The target is a DUF424 domain-containing protein from Archaea: MPIRMKVYHRGKETLVAAADADLIGKTFREGKLKIEVGKFYEGDVVTEEAFLDHLKLATIGNFVGKETIDAAKRGGYASDDGVLWIGGVPHAQYVLMIG

The starting binder is a nanobody, numbered sequentially along its chain: QVQLVETGGGLVQPGGSLRLSCTASGFFVEYNYMRWVRQAPGKGLEWLSGISAGGGTTTYADSVKGRFTISRDNAKNTLYLQMNSLQPDDTAVYFCAALVLLLLGGPPDPGNFAYWGQGTQVTVSS

Every structure and every verdict on binding here comes from computation, not experiment.

## Design 1: A tyrosine and two prolines

We begin by changing the binder's Tyr33 to Phe, Pro108 to Trp and Pro110 to Leu, and predicted affinity decreases. Originally, Tyr33 in CDR1 lies against the target's Val95 and Met97, while both CDR3 prolines touch its Phe40. The variant has no reliable placement, so we can't see which edit matters. The starting design remains our incumbent, the best so far.

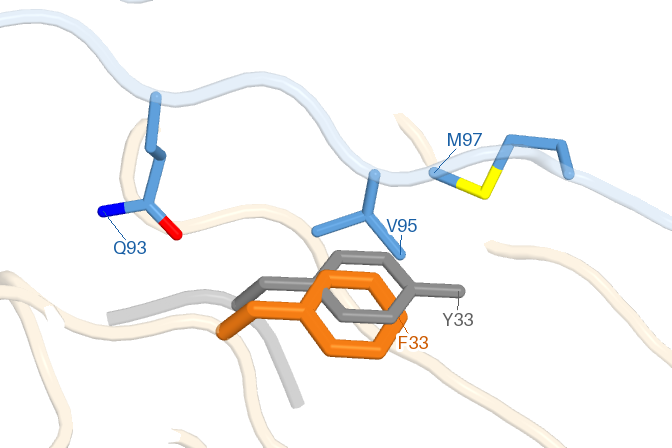
Tyr33 to Phe, with the old side chain gray, the new one orange, and target Gln93, Val95 and Met97 blue. Throughout, dashed lines are the polar contacts of just the one model drawn; the text goes by what most predictions agree on, which may be fewer bonds.

## Design 2: Positions 59, 105 and 113

Thr59 to Tyr, Gly105 to Glu and Phe113 to Lys send computed binding sharply down. In the incumbent, Phe113 of CDR3 rests on target Arg10, Leu15 and Ile60. Lysine probably suits neither those greasy side chains nor the positive arginine, though the new pose is uncertain.

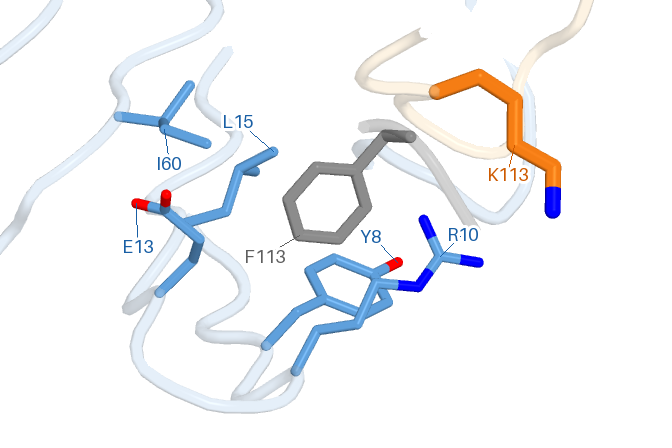
Phe113 to Lys, near target Arg10, Leu15 and Ile60.

## Design 3: All three loops

With Asn32 to Phe, Thr59 to Asp, Leu101 to Val and Leu104 to Phe, the design ranks far lower. Thr59 had touched target Met97, and Leu101 target Ile60 and Gln93. Charging one contact and shortening the other could be costly, but we lack a trustworthy structure to check.

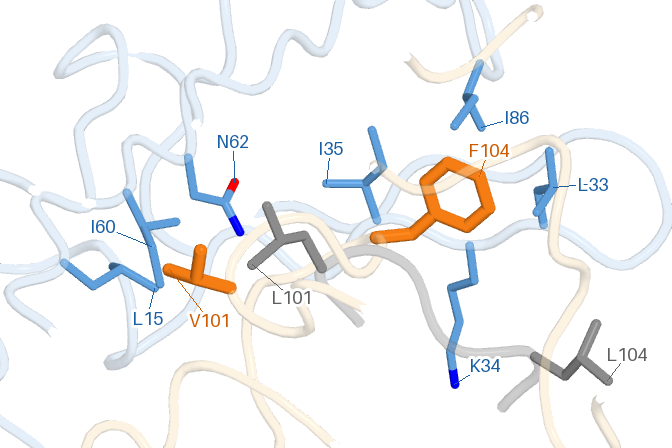
Leu101 to Val and Leu104 to Phe, overlaid on the incumbent's pose near target Leu33 and Ile60.

## Design 4: Neighbors in CDR1

Tyr31 to Phe, Asn32 to Thr and Tyr33 to Gly are expected to hurt badly. Phenylalanine could preserve Tyr31's contact with target Leu33 and Leu84, but glycine leaves nothing to cover target Val95 and Met97. That makes it my suspect, although the complex is not reliably modelled.

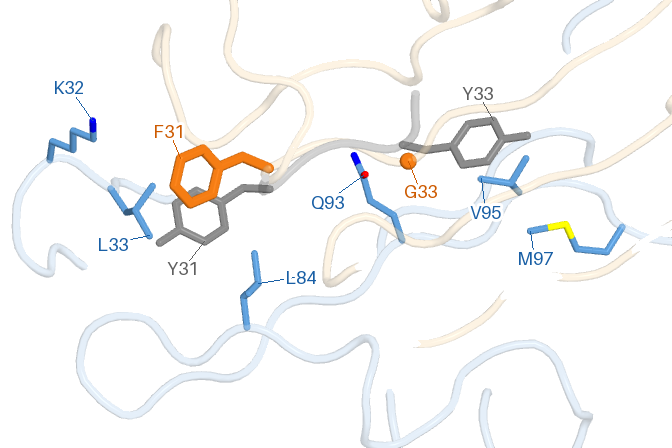
Tyr31 to Phe and Tyr33 to Gly, with target Leu33, Leu84, Val95 and Met97.

## Design 5: Arginine and histidines

Next come Tyr33 to Arg, Gly111 to His and Phe113 to His, and predicted affinity decreases steeply. No clear pose emerges. Both original rings covered largely hydrophobic strand residues on the target, which more polar replacements may match poorly.

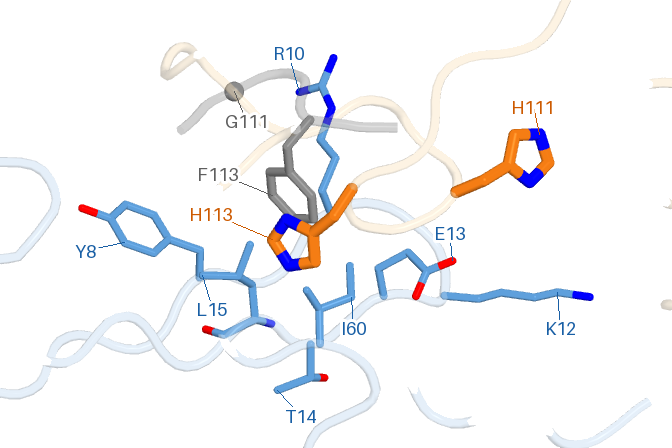
Phe113 to His and Gly111 to His, overlaid on the incumbent's pose near target Arg10 and Leu15.

## Design 6: Two small residues

Gly54 to Leu and Ala114 to Phe make computed binding go up. Neither position had a steady contact. Now Leu54, in CDR2, meets target Gly82, Val83 and Leu84, while Phe114 reaches target Glu13 and Ile60. Burying more nonpolar surface is a plausible reason, and both edits carry forward.

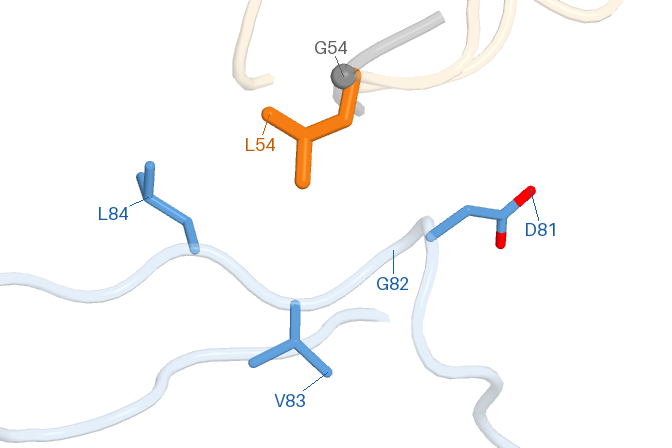
Gly54 to Leu, beside target Gly82, Val83 and Leu84.

## Design 7: A tyrosine and three leucines

Tyr33 to Arg, Leu54 to Ile, Leu101 to Ile and Leu102 to Val are predicted to be very harmful. All four positions touched the target, and the variant can't be placed with confidence. Arginine again replaces the ring over target Val95 and Met97, though the reshaped leucine sites may share the blame.

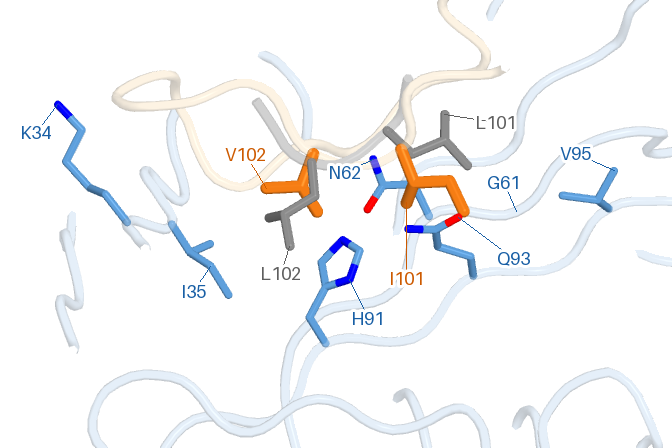
Leu101 to Ile and Leu102 to Val, overlaid on the incumbent's pose near target His91 and Gln93.

## Design 8: Alanines in CDR3

Gly105 to Ala and Pro110 to Ala leave computed binding about the same. Gly105 only grazed target Lys34. Ala110 keeps proline's contacts with target Tyr8 and Phe40 but loses a backbone hydrogen bond to target Arg10, apparently at little cost. We keep the incumbent.

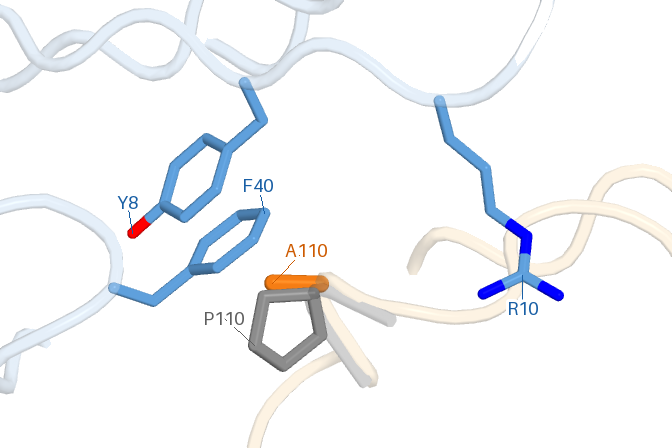
Pro110 to Ala, with target Tyr8, Arg10 and Phe40.

## Design 9: Positions 111 and 113

Gly111 to Ser and Phe113 to Trp are predicted to be harmless but no improvement, so the incumbent stays. Position 111 bonds to target Arg10 through its backbone, which serine also does. Tryptophan still covers target Tyr8, Arg10 and Leu15, suggesting room for either ring.

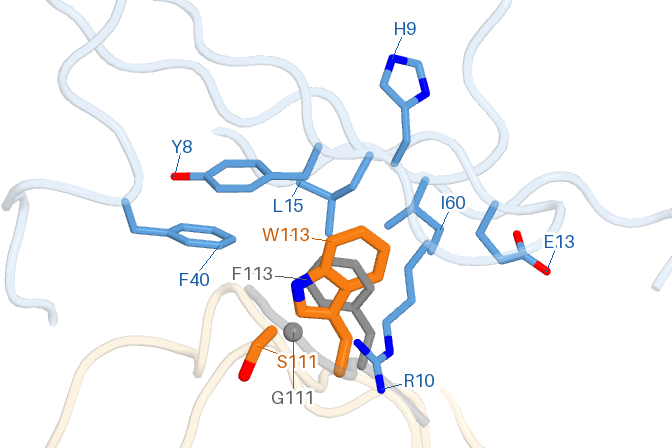
Phe113 to Trp and Gly111 to Ser, near target Tyr8, Arg10 and Leu15.

## Design 10: Serines, a ring and a charge

With Asn32 to Ser, Gly55 to Ser, Leu103 to Phe and Pro110 to Glu, the design ranks higher and becomes the incumbent. Ser55 settles against target Asp81, and the binder's framework Trp47 gains target Ile98. Yet Glu110 gives up proline's contacts, and Ser32 and Phe103 touch little, so the contacts explain this only partly.

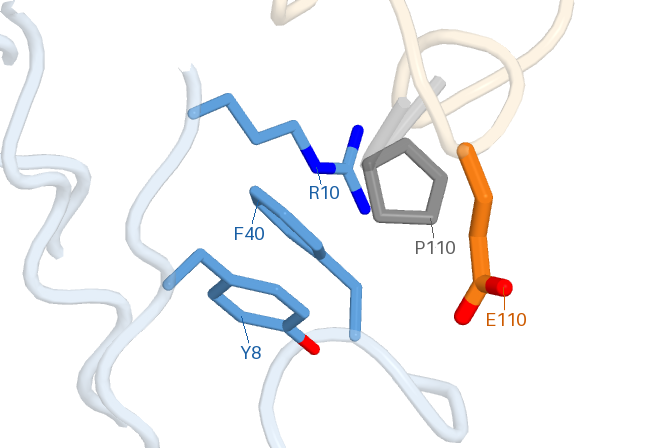
Pro110 to Glu, with target Tyr8, Arg10 and Phe40.

## Design 11: Three reversions

Returning Phe103 to Leu, Glu110 to Pro and Phe114 to Ala is expected to hurt. Pro110 recovers target Tyr8, Phe40 and Arg10, but the light contacts at 103 and 114 vanish, and the binder's Trp47 loses target Ile98. No single cause stands out from these trades.

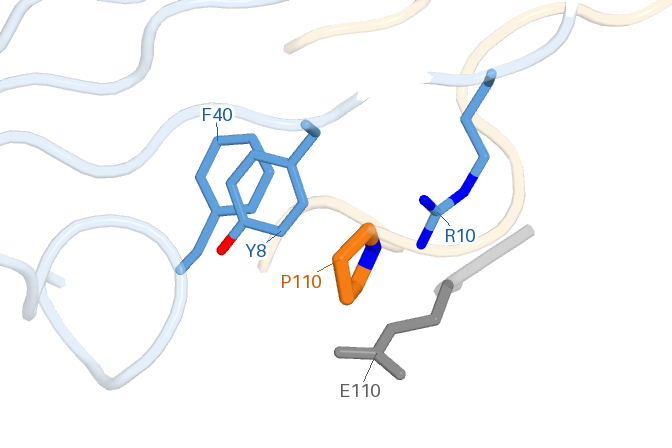
Glu110 to Pro, with target Tyr8, Arg10 and Phe40.

## Design 12: Positions 57, 100 and 102

Now take Thr57 to Arg, Val100 to Phe and Leu102 to Val: predicted affinity increases. Threonine only brushed target Met97, whereas Arg57 forms a salt bridge with target Asp81. Phe100 brings an idle position onto target Leu15 and Phe40. The smaller Val102 lets go of target Ile86, which the binder's Phe103 picks up. Charge pairing and better packing may both contribute, and we keep all three edits.

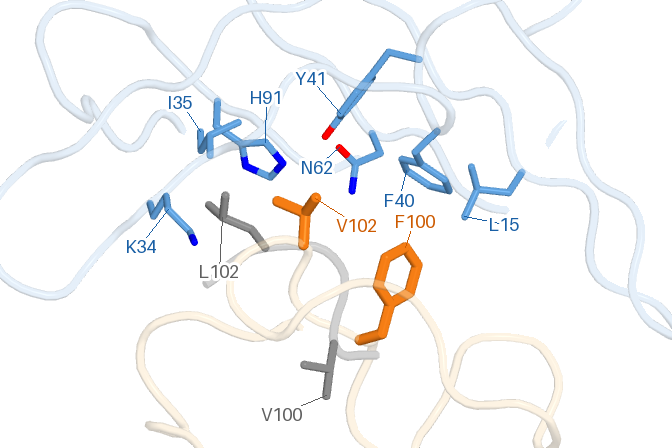
Leu102 to Val and Val100 to Phe, near target Leu15, Phe40 and His91.

## Design 13: Positions 28, 33 and 104

Phe28 to Asp, Tyr33 to Trp and Leu104 to Val are expected to help, giving us a new incumbent. Only position 33 has steady contacts, with target Val95 and Met97 both before and after. The broader ring may cover them better, though that edit isn't tested alone.

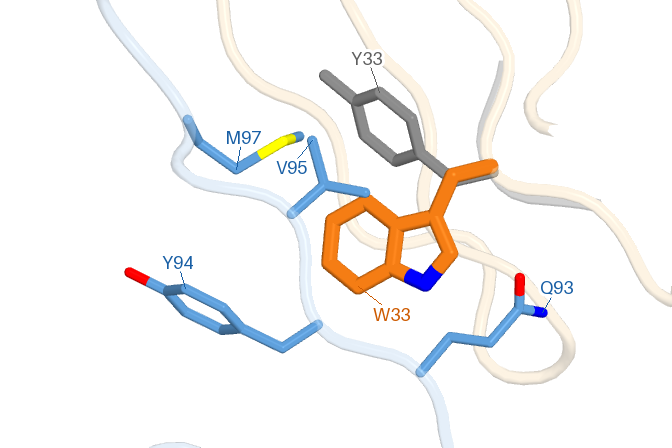
Tyr33 to Trp, beside target Val95 and Met97.

## Design 14: CDR2 and CDR3 together

After Gly50 to Leu, Arg57 to Phe, Phe103 to Tyr and Pro107 to Thr, computed binding goes far down. The salt bridge to target Asp81 disappears, and Tyr103 loses target Leu84 and Ile86. The binder shifts, with Leu50 now on target Val95 and Trp33 displaced, perhaps by crowding.

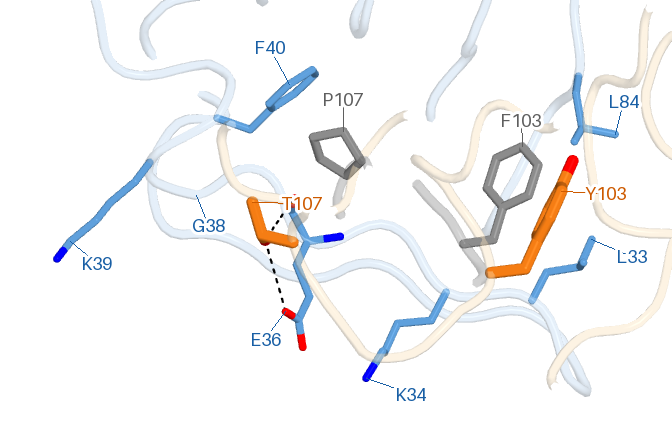
Phe103 to Tyr and Pro107 to Thr, near target Leu33, Lys34 and Glu36.

## Design 15: Three polar residues

Ser55 to Ala, Asp109 to Pro and Asn112 to Arg give a design that ranks lower. Ala55 still touches target Asp81. Asn112 sat against target Arg10 and Glu13, but Arg112 only skims Arg10, possibly because like charges repel. The binder's Pro108 also loses its backbone hydrogen bond to that arginine.

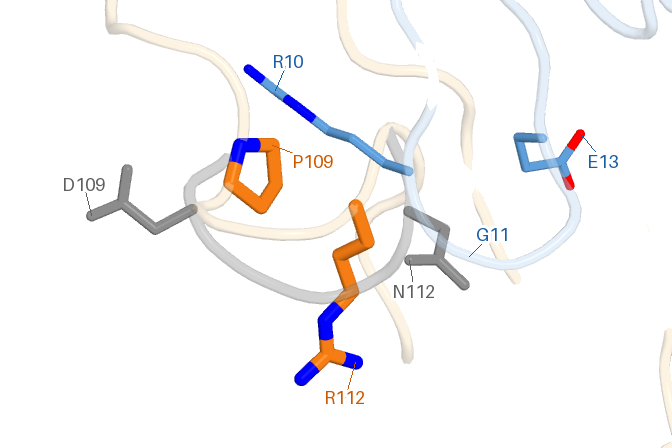
Asn112 to Arg and Asp109 to Pro, with target Arg10, Gly11 and Glu13.

## Design 16: Along CDR3

Leu99 to Asn, Val102 to Glu, Pro108 to Asp and Phe113 to Trp decrease predicted affinity greatly. In a shifted pose, Asn99 hardly reaches target Ile60 and Gln93. Glu102 leaves target Ile35, Phe40 and His91 for a salt bridge with its Lys32. That new pairing seemingly can't repay the lost packing.

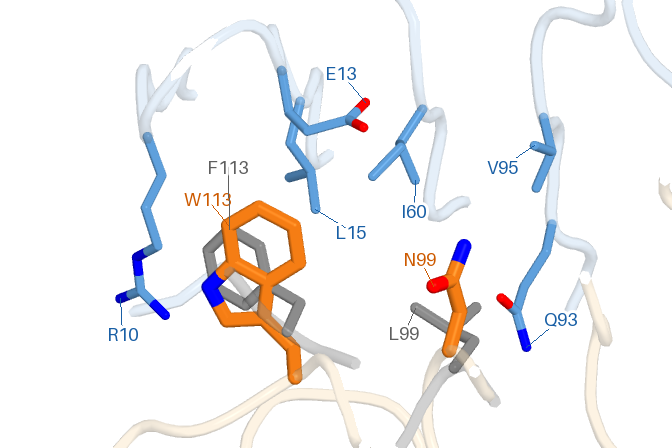
Phe113 to Trp and Leu99 to Asn near target Leu15, Ile60 and Gln93, with the old binder overlaid on the new pose.

## Design 17: Positions 33, 54 and 55

Trp33 to Leu, Leu54 to Met and Ser55 to Tyr are predicted to be strongly harmful. The ring over target Val95 and Met97 is gone, and tyrosine may crowd the target's Asp81 loop. Without a dependable pose, neither explanation can be confirmed.

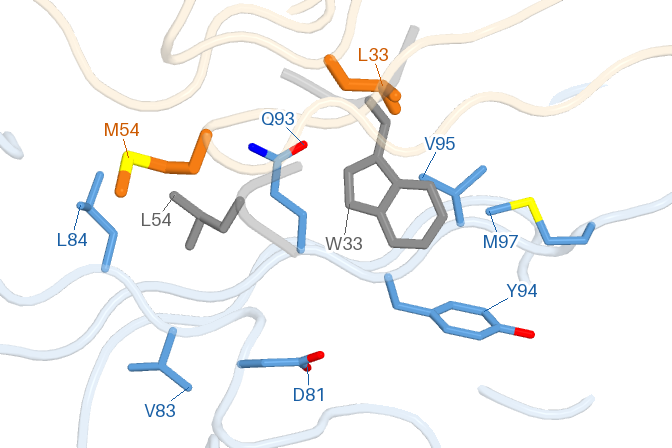
Leu54 to Met and Trp33 to Leu, near target Val83, Leu84, Val95 and Met97.

## What this target wants

The best overall is design 13, which ranks far higher than the start and has a confidently predicted interface. It combines the edits of designs 6, 10, 12 and 13: QVQLVETGGGLVQPGGSLRLSCTASGFDVEYSWMRWVRQAPGKGLEWLSGISALSGRTTYADSVKGRFTISRDNAKNTLYLQMNSLQPDDTAVYFCAALFLVFVGGPPDEGNFFYWGQGTQVTVSS

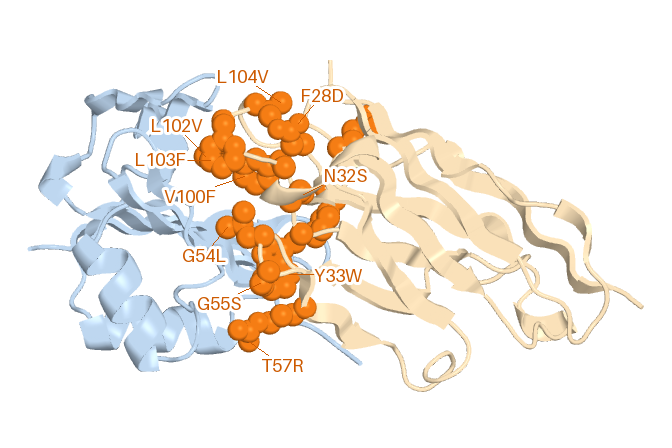
The final complex, with the target pale blue, the binder pale orange and side chains that differ from the start as orange spheres.

So what do the predictions favor? Mostly, hydrophobic cover for the target's strands. In CDR1, that means Tyr31 on target Leu33 and Leu84, and a large aromatic at 33 over target Val95 and Met97. In CDR3, it means rings at 100 and 113 around target Leu15, another at 103 against target Leu84 and Ile86, and aliphatic side chains at 99 and 102.

Along the target's stretch from Asp81 to Leu84, they favor leucine at binder position 54, a small residue at 55 and a positive charge at 57. The binder's unedited Arg35 adds a salt bridge with target Glu13.

They disfavor designs that strip the rings from 33 or 113, make 99 and 102 polar, add bulk at 50, or set a positive charge beside target Arg10. Since the edits always come in groups, treat each of these preferences as an inference.